# Reshaping an antibody against a DUF1330 protein

The surface we examined belongs to a DUF1330 domain-containing protein from Xanthomonadaceae. It comprises strand residues, part of a helix and a long loop, with charged and hydrophobic side chains close together. The binder covering it was an antibody Fv.

Here is the target: MSAYLIGNVEIHDEHTIDEYRRRALPLVEKFGGKAIVIDATPVYFEGNWIPRNMILLEFPSLSAIRSLLSSPEYAPLAAMRQSSAHTDLVAFGAD

And here is the starting antibody: VH: QVQLQESGPGLVKPSETLSLTCTVSGGSIFYRTDLWTWIRQSPGKGLEWIGHIDADGEANYNPSLKSRLTISIDTSKTQFSLKLSSVTAADTAIYYCVRVNRSSRSAIWGQGTMVTVSS VL: DIQMTQSPSSLSASVGDRVTITCQASQDVRRLLNWYQQKPGKAPKLLIYDADRLRTGVPSRFSGSGSGTDFTFTISSLQPEDIATYFCQHGFQEPEAFGGGTKVEIK

In silico complex, binder last:
Amino acid sequence: MSAYLIGNVEIHDEHTIDEYRRRALPLVEKFGGKAIVIDATPVYFEGNWIPRNMILLEFPSLSAIRSLLSSPEYAPLAAMRQSSAHTDLVAFGAD
Amino acid sequence: QVQLQESGPGLVKPSETLSLTCTVSGGSIFYRTDLWTWIRQSPGKGLEWIGHIDADGEANYNPSLKSRLTISIDTSKTQFSLKLSSVTAADTAIYYCVRVNRSSRSAIWGQGTMVTVSS
Amino acid sequence: DIQMTQSPSSLSASVGDRVTITCQASQDVRRLLNWYQQKPGKAPKLLIYDADRLRTGVPSRFSGSGSGTDFTFTISSLQPEDIATYFCQHGFQEPEAFGGGTKVEIK
Repeated sequence: MSAYLIGNVEIHDEHTIDEYRRRALPLVEKFGGKAIVIDATPVYFEGNWIPRNMILLEFPSLSAIRSLLSSPEYAPLAAMRQSSAHTDLVAFGAD
Repeated sequence: QVQLQESGPGLVKPSETLSLTCTVSGGSIFYRTDLWTWIRQSPGKGLEWIGHIDADGEANYNPSLKSRLTISIDTSKTQFSLKLSSVTAADTAIYYCVRVNRSSRSAIWGQGTMVTVSS
Repeated sequence: DIQMTQSPSSLSASVGDRVTITCQASQDVRRLLNWYQQKPGKAPKLLIYDADRLRTGVPSRFSGSGSGTDFTFTISSLQPEDIATYFCQHGFQEPEAFGGGTKVEIK
């Protein structure tokens, strides 16, 4: 059973977010992750949540997600992402 | 700075195909979050959304035009295009190409090109 | 499809006047409503997004409000350079749609 990292990304610095994507995807793979959907424009059905740009990543476990997000390699990438976009990140799935 | 420029014939005969190209400069056409959009403006219908296409070639069309409409993207030339077949006088308008990004809530418009459908 | 009804179609006001334009959507578009300014011979320019957020560089005399189906655009003190046609536009779903426009003139 897998774990999933879901993101909503609202970009305000396209150049920096492009550099982030280029460097982040190989690191995701190093931690066992796989991009299922990147940069998806959602279709709205109901409710008040209006995500703008969706990301779905699959990992072998929540522990793998935690390892990526807390890793020294990811820290500068997190700073790049946070300076160039507002993001909401949540995860669910198996330990 | 991203700039968009429409090009194509200003005069098209009824029943023929209207073909326009938008050339994109000063920026990238590769991001899937960018919606490369065509919008037209006429005295009779005002501003009308025609359709858009993303970097992966996924297009959405206004249902009122869908049967006559093709939007294409060529990432190697940094261009996207509009073809509207079987035109009538009702298709006379100023045509704009627009880069729309819903994530950054931005829209960058070309200057527009007048297309007249007349015998 | 979602239709946008905009009023008035035109108005005349003096410099310094408060100008109000309204827009009604045929169904709920949440806050995904934009306001554009179009000066003669030019392409539309996005002034306000998400109903009430000003684009960078847009003067503070412009404002927007509303959600759902009813939206208002206001110029608190009309200036000569504000002569233009103003449009609302929803970006909630395809096809996107514009209001019919409001031509603003100086008396």

Nothing was measured: the complexes were predicted, and effects on binding were inferred from how their interfaces scored. Numbering runs sequentially along each chain, rather than by an antibody scheme. Each trial modified the best design so far, which we'll call the parent sequence.

## Trial 1: heavy-chain D34L + light-chain R30L + F92R

Heavy-chain D34, in CDR-H1, sat near a like charge, target E14. Light-chain R30 hydrogen-bonded to the backbone of target G47 and leaned on I50, while light-chain F92 rested against target Y44.

Predicted binding was improved, giving us a new parent sequence. The pose shifted: heavy-chain L34 grazed target E14, light-chain L30 packed against target Y44 and E46, and light-chain R92 brushed target Y44 and F45. Heavy-chain Y31 gained contacts with the target helix, though heavy-chain R99 lost its salt bridge to target E14. Relieving repulsion may have helped, but no single change can take the credit.

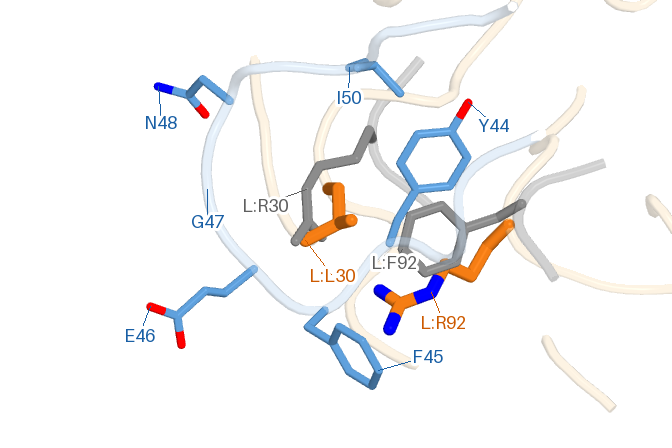
Light-chain R30L + F92R beside target Y44 through N48 and I50, with old side chains gray, new ones orange and target residues blue. Dashes in these pictures mark polar contacts in a single prediction; the text counts only contacts that most of the models share.

## Trial 2: light-chain R31H

In CDR-L1, light-chain R31 lay against target N48. With histidine there, the design was inferior by the score, so we kept arginine. No reliable pose emerged; perhaps the shorter side chain lacked the necessary reach.

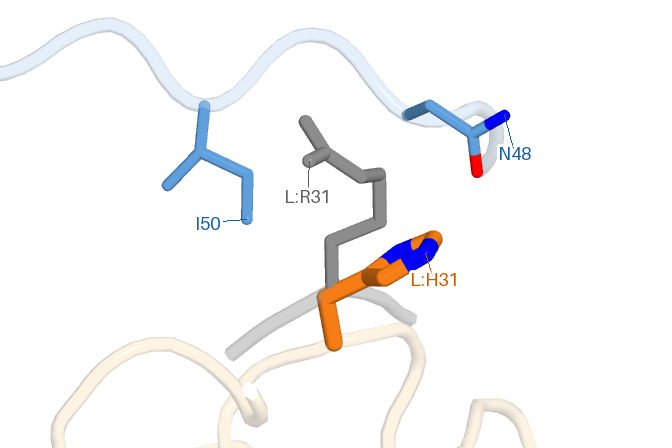
Light-chain R31H near target N48 and I50.

## Trial 3: heavy-chain S103L

Over in CDR-H3, heavy-chain S103 touched target I11 and hydrogen-bonded to N53 and the backbone of V9 and I11. Leucine was predicted to be harmful and was dropped. The complex could not be modelled confidently, but leucine has no hydroxyl and probably crowded this small polar site.

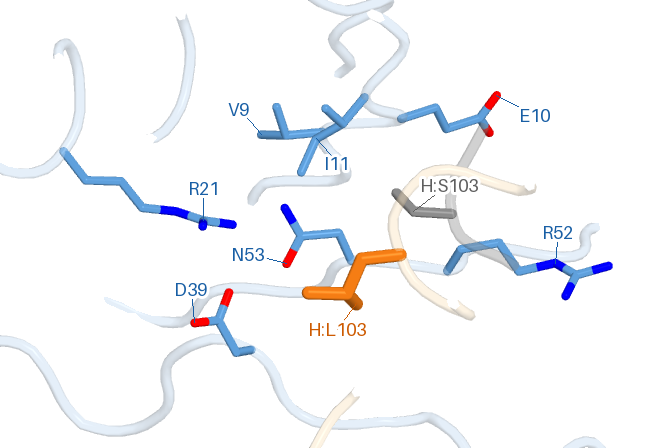
Heavy-chain S103L among target V9, E10, I11 and N53.

## Trial 4: light-chain L32Y

Light-chain L32, in CDR-L1, nestled against two hydrophobic target residues, Y44 and I50. Tyrosine sharply reduced predicted binding, and the parent sequence stayed. The antibody's placement became uncertain, plausibly because a large, rigid ring fitted poorly where leucine had sat.

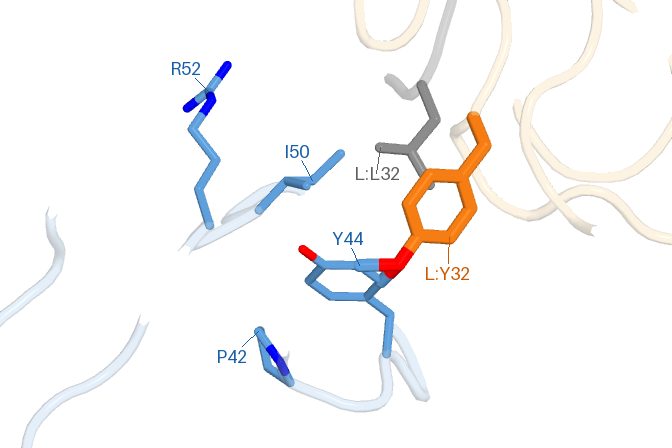
Light-chain L32Y with target P42, Y44, I50 and R52.

## Trial 5: heavy-chain Y31F + light-chain L30Y + R53F

Heavy-chain Y31 lay along target E14 and D18 and hydrogen-bonded to the H15 backbone. Light-chain L30 touched target Y44 and E46, and light-chain R53 formed a salt bridge with target E10.

By the score, this variant was far inferior, and we discarded it. It yielded no trustworthy pose. A lost hydroxyl, a lost charge and added bulk were all possible causes, and we could not separate them.

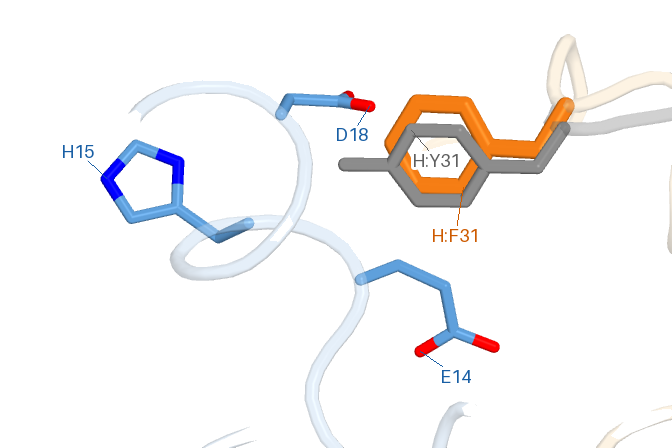
Heavy-chain Y31F near target E14, H15 and D18, with the variant laid onto the earlier design's pose.

## Trial 6: light-chain R31A

Back at light-chain R31, alanine cut away most of the side chain that met target N48. Predicted binding was reduced, so arginine stayed. Again the pose was unresolved. Both replacements suggested a need for length or positive charge, although one contact hardly explained such sensitivity.

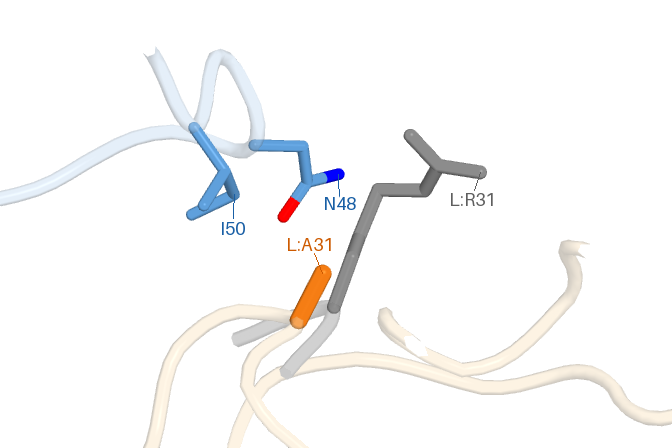
Light-chain R31A next to target N48 and I50.

## Trial 7: light-chain R53N

This change replaced the CDR-L2 arginine paired with target E10. Predicted binding was essentially unchanged, and we retained the parent sequence.

The asparagine made no lasting contact. Light-chain R92 gained a hydrogen bond to the backbone of target F45, while heavy-chain R105 lost one to the backbone of target I50. The salt bridge appeared dispensable, perhaps because water competes well for such charges.

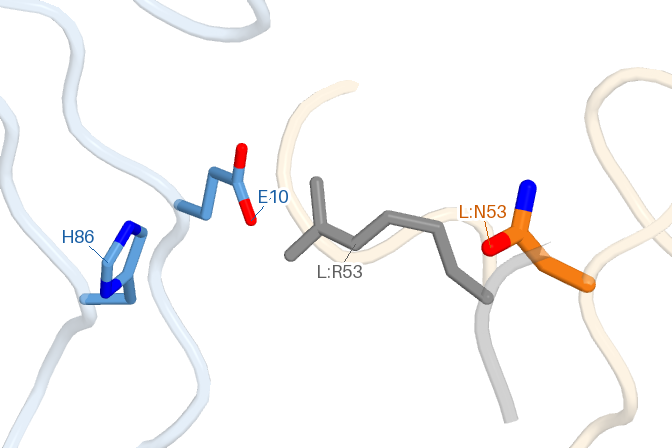
Light-chain R53N with target E10 and H86.

## Trial 8: light-chain L32Q

Glutamine put a polar amide where light-chain L32 had met target Y44 and I50. The design proved inferior by the score and was set aside. We had no dependable pose, but glutamine is close to leucine in size, which suggested that hydrophobicity mattered as well as fit.

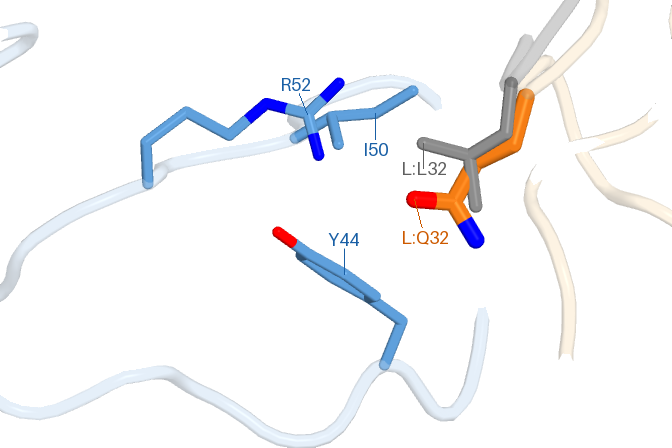
Light-chain L32Q facing target Y44, I50 and R52.

## Trial 9: light-chain L30H + D50F + R53H

Light-chain L30 rested on target Y44 and E46. In CDR-L2, D50 touched target I50 and formed a salt bridge with target R52, while light-chain R53 paired with target E10.

Together the changes were predicted to be very harmful, and none was kept. No convincing pose remained. Since light-chain R53 had tolerated asparagine, losing the acid beside target R52 was a plausible cause, though either histidine could have contributed.

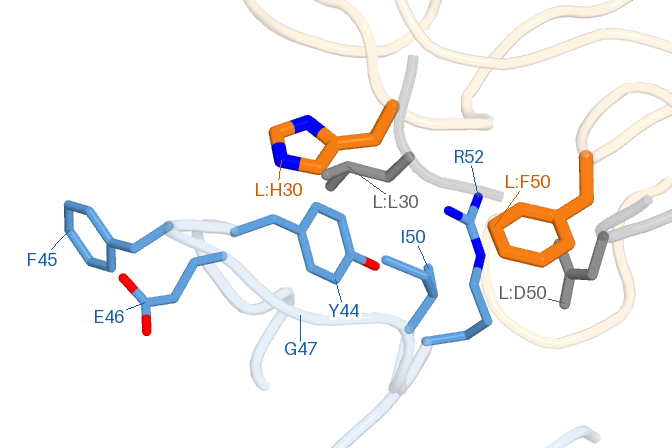
Light-chain L30H + D50F near target Y44, E46, I50 and R52.

## Trial 10: heavy-chain S103K + light-chain L32T + R53T

Here we replaced the serine bonded to target V9, I11 and N53, the leucine against target Y44 and I50, and the arginine paired with target E10.

Predicted binding was greatly reduced, leaving the parent sequence in place. The docking was unreliable. Lysine may have crowded the serine's site, and threonine may have covered the hydrophobic patch poorly, but neither effect was isolated.

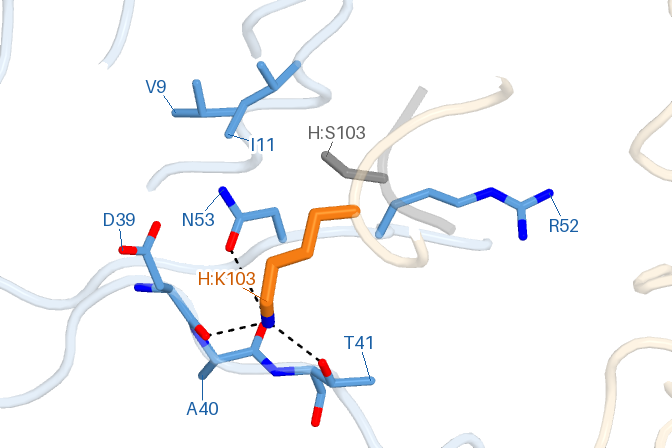
Heavy-chain S103K among target V9, I11, D39 and N53.

## Trial 11: light-chain L32S

Serine offered a small hydroxyl side chain in place of light-chain L32, which packed against target Y44 and I50. The result was far inferior by the score, so leucine remained. With no credible pose, we could only infer from the series that this patch favored a medium-sized hydrophobic partner.

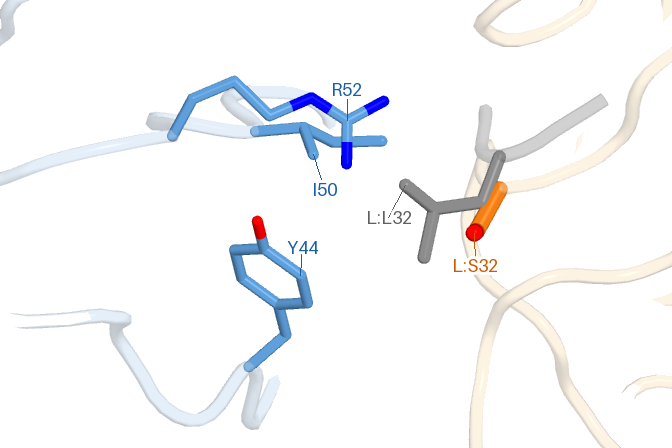
Light-chain L32S opposite target Y44, I50 and R52.

## Trial 12: heavy-chain R105Q

Heavy-chain R105, in CDR-H3, hydrogen-bonded to the backbone of target I50 and pressed against target R52, bringing two positive charges together. Glutamine was predicted to be helpful and entered the parent sequence.

It still packed against target R52, while heavy-chain R102 gained hydrogen bonds to the backbone of target D39 and R52. A neutral side chain probably preserved the packing while removing the repulsion.

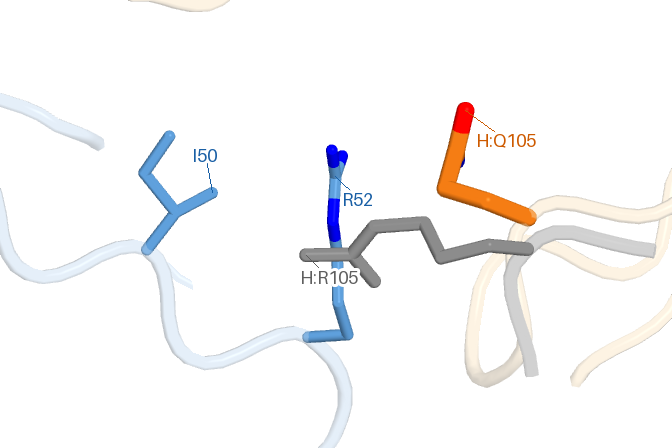
Heavy-chain R105Q beside target I50 and R52.

## Trial 13: heavy-chain R102K

Heavy-chain R102 now hydrogen-bonded to target T41, N53 and the backbone of D39 and R52, and also packed against T41. With lysine, predicted binding was reduced, and we kept arginine.

Only the hydrogen bond to target T41 survived. Charge alone was apparently insufficient: arginine's broad guanidinium group can bridge acceptors that lysine's amine cannot easily span.

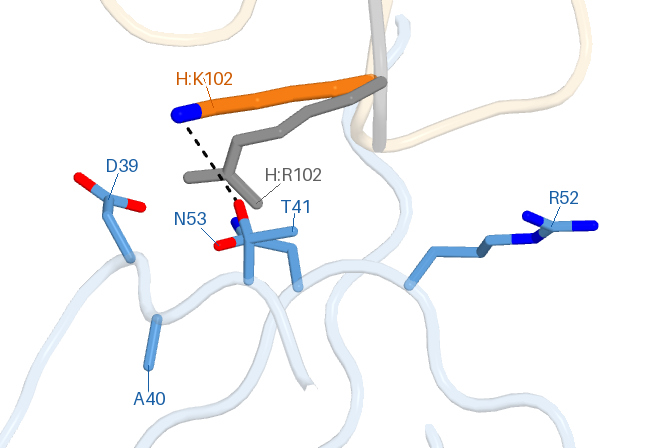
Heavy-chain R102K amid target D39, T41, R52 and N53.

## Trial 14: heavy-chain S104N + light-chain G91D

Heavy-chain S104 only skimmed target I11, and light-chain G91, in CDR-L3, had no consistent target contact. The double change was far superior by the score and became the parent sequence.

Heavy-chain N104 hydrogen-bonded to the backbone of target I11, and light-chain D91 formed a salt bridge with target R52. Nearby, heavy-chain I29 picked up target H15, while heavy-chain Y31 traded that contact for target I11 and I17. Both changes plausibly supplied missing polar partners, but their shares were unknown.

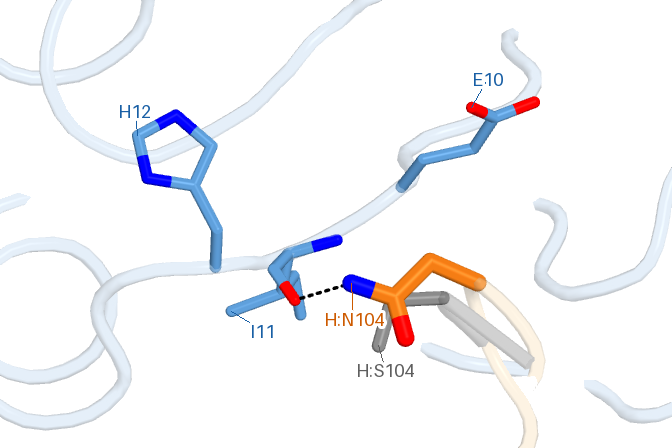
Heavy-chain S104N alongside target E10, I11 and H12.

## Trial 15: heavy-chain Y31L + L34G

By now, heavy-chain Y31 packed against target I11, E14, I17 and D18 and hydrogen-bonded to R21 and D39. Heavy-chain L34 leaned on target E14.

The pair was predicted to be harmful and was not carried forward. Heavy-chain L31 reached only target E14, and the glycine made no stable contact. Target E14 also lost a hydrogen bond from heavy-chain N101 and its salt bridge with heavy-chain R99, which had reappeared in the parent sequence. Shrinking both side chains likely loosened the fit against the helix.

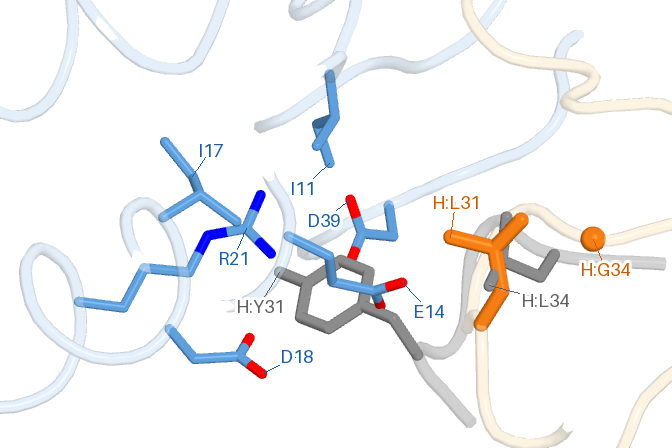
Heavy-chain Y31L + L34G near target I11, E14, I17, D18, R21 and D39.

## Trial 16: heavy-chain I29Y

Heavy-chain I29, in CDR-H1, lay across target E14, H15 and D18. Tyrosine improved predicted binding, and we kept it.

The ring preserved that packing and added a hydrogen bond to target D18. This apparently outweighed the loss of salt bridges from heavy-chain R99 to target E14 and from light-chain R53 to target E10.

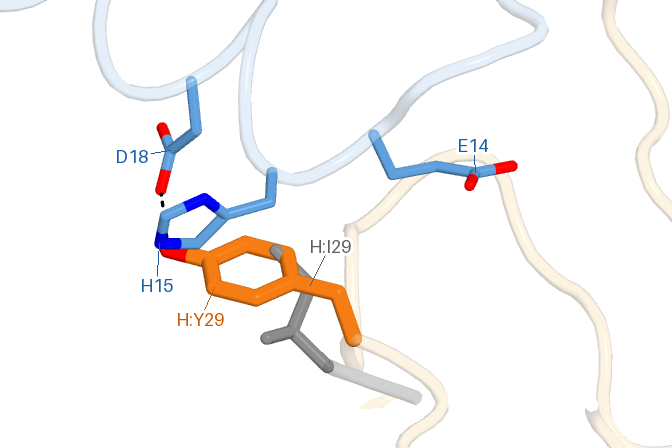
Heavy-chain I29Y against target E14, H15 and D18.

## What this target wants from a binder

The best design carried heavy-chain I29Y + D34L + S104N + R105Q and light-chain R30L + G91D + F92R. It was far superior to the start by the score, with a confidently modelled interface.

Its sequence was: VH: QVQLQESGPGLVKPSETLSLTCTVSGGSYFYRTLLWTWIRQSPGKGLEWIGHIDADGEANYNPSLKSRLTISIDTSKTQFSLKLSSVTAADTAIYYCVRVNRSNQSAIWGQGTMVTVSS VL: DIQMTQSPSSLSASVGDRVTITCQASQDVLRLLNWYQQKPGKAPKLLIYDADRLRTGVPSRFSGSGSGTDFTFTISSLQPEDIATYFCQHDRQEPEAFGGGTKVEIK

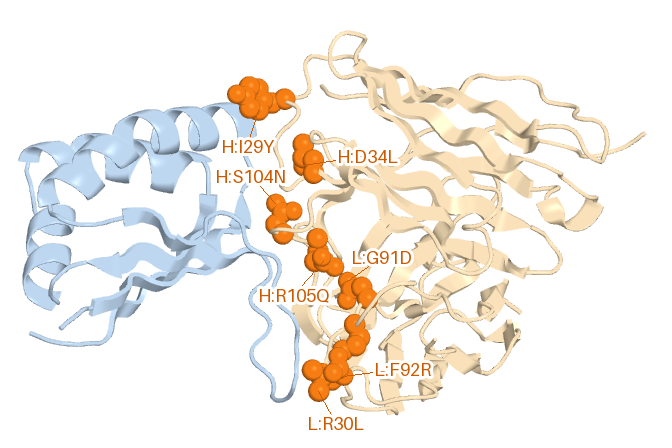
The final complex, with the target pale blue, the binder pale orange and side chains differing from the start as orange spheres.

Along the target helix, from E14 to R21, the predictions favored side chains that both pack and hydrogen-bond, as heavy-chain Y29 and Y31 did. Around the backbone of target I11, they favored compact polar residues, heavy-chain S103 and N104. Heavy-chain R102 tied together target D39, T41, R52 and N53 in a way lysine did not.

Target R52 was best served by acidic and neutral neighbors: light-chain D50 and D91, and heavy-chain Q105. The hydrophobic patch at target Y44 and I50 favored leucine at light-chain 32, and next door, arginine was preferred at light-chain 31. Evidence for heavy-chain Y31, L34 and N104 and light-chain L30, D50, D91 and R92 came only from combined changes and modelled contacts.

The predictions argued against positive charge beside target R52, bulk at heavy-chain 103, and polar or oversized residues at light-chain 32. They also suggested avoiding an acid beside target E14. Salt bridges to target E10 and E14 seemed expendable, so what the predictions favored was close packing and well-placed hydrogen bonds, with charge matched at target R52.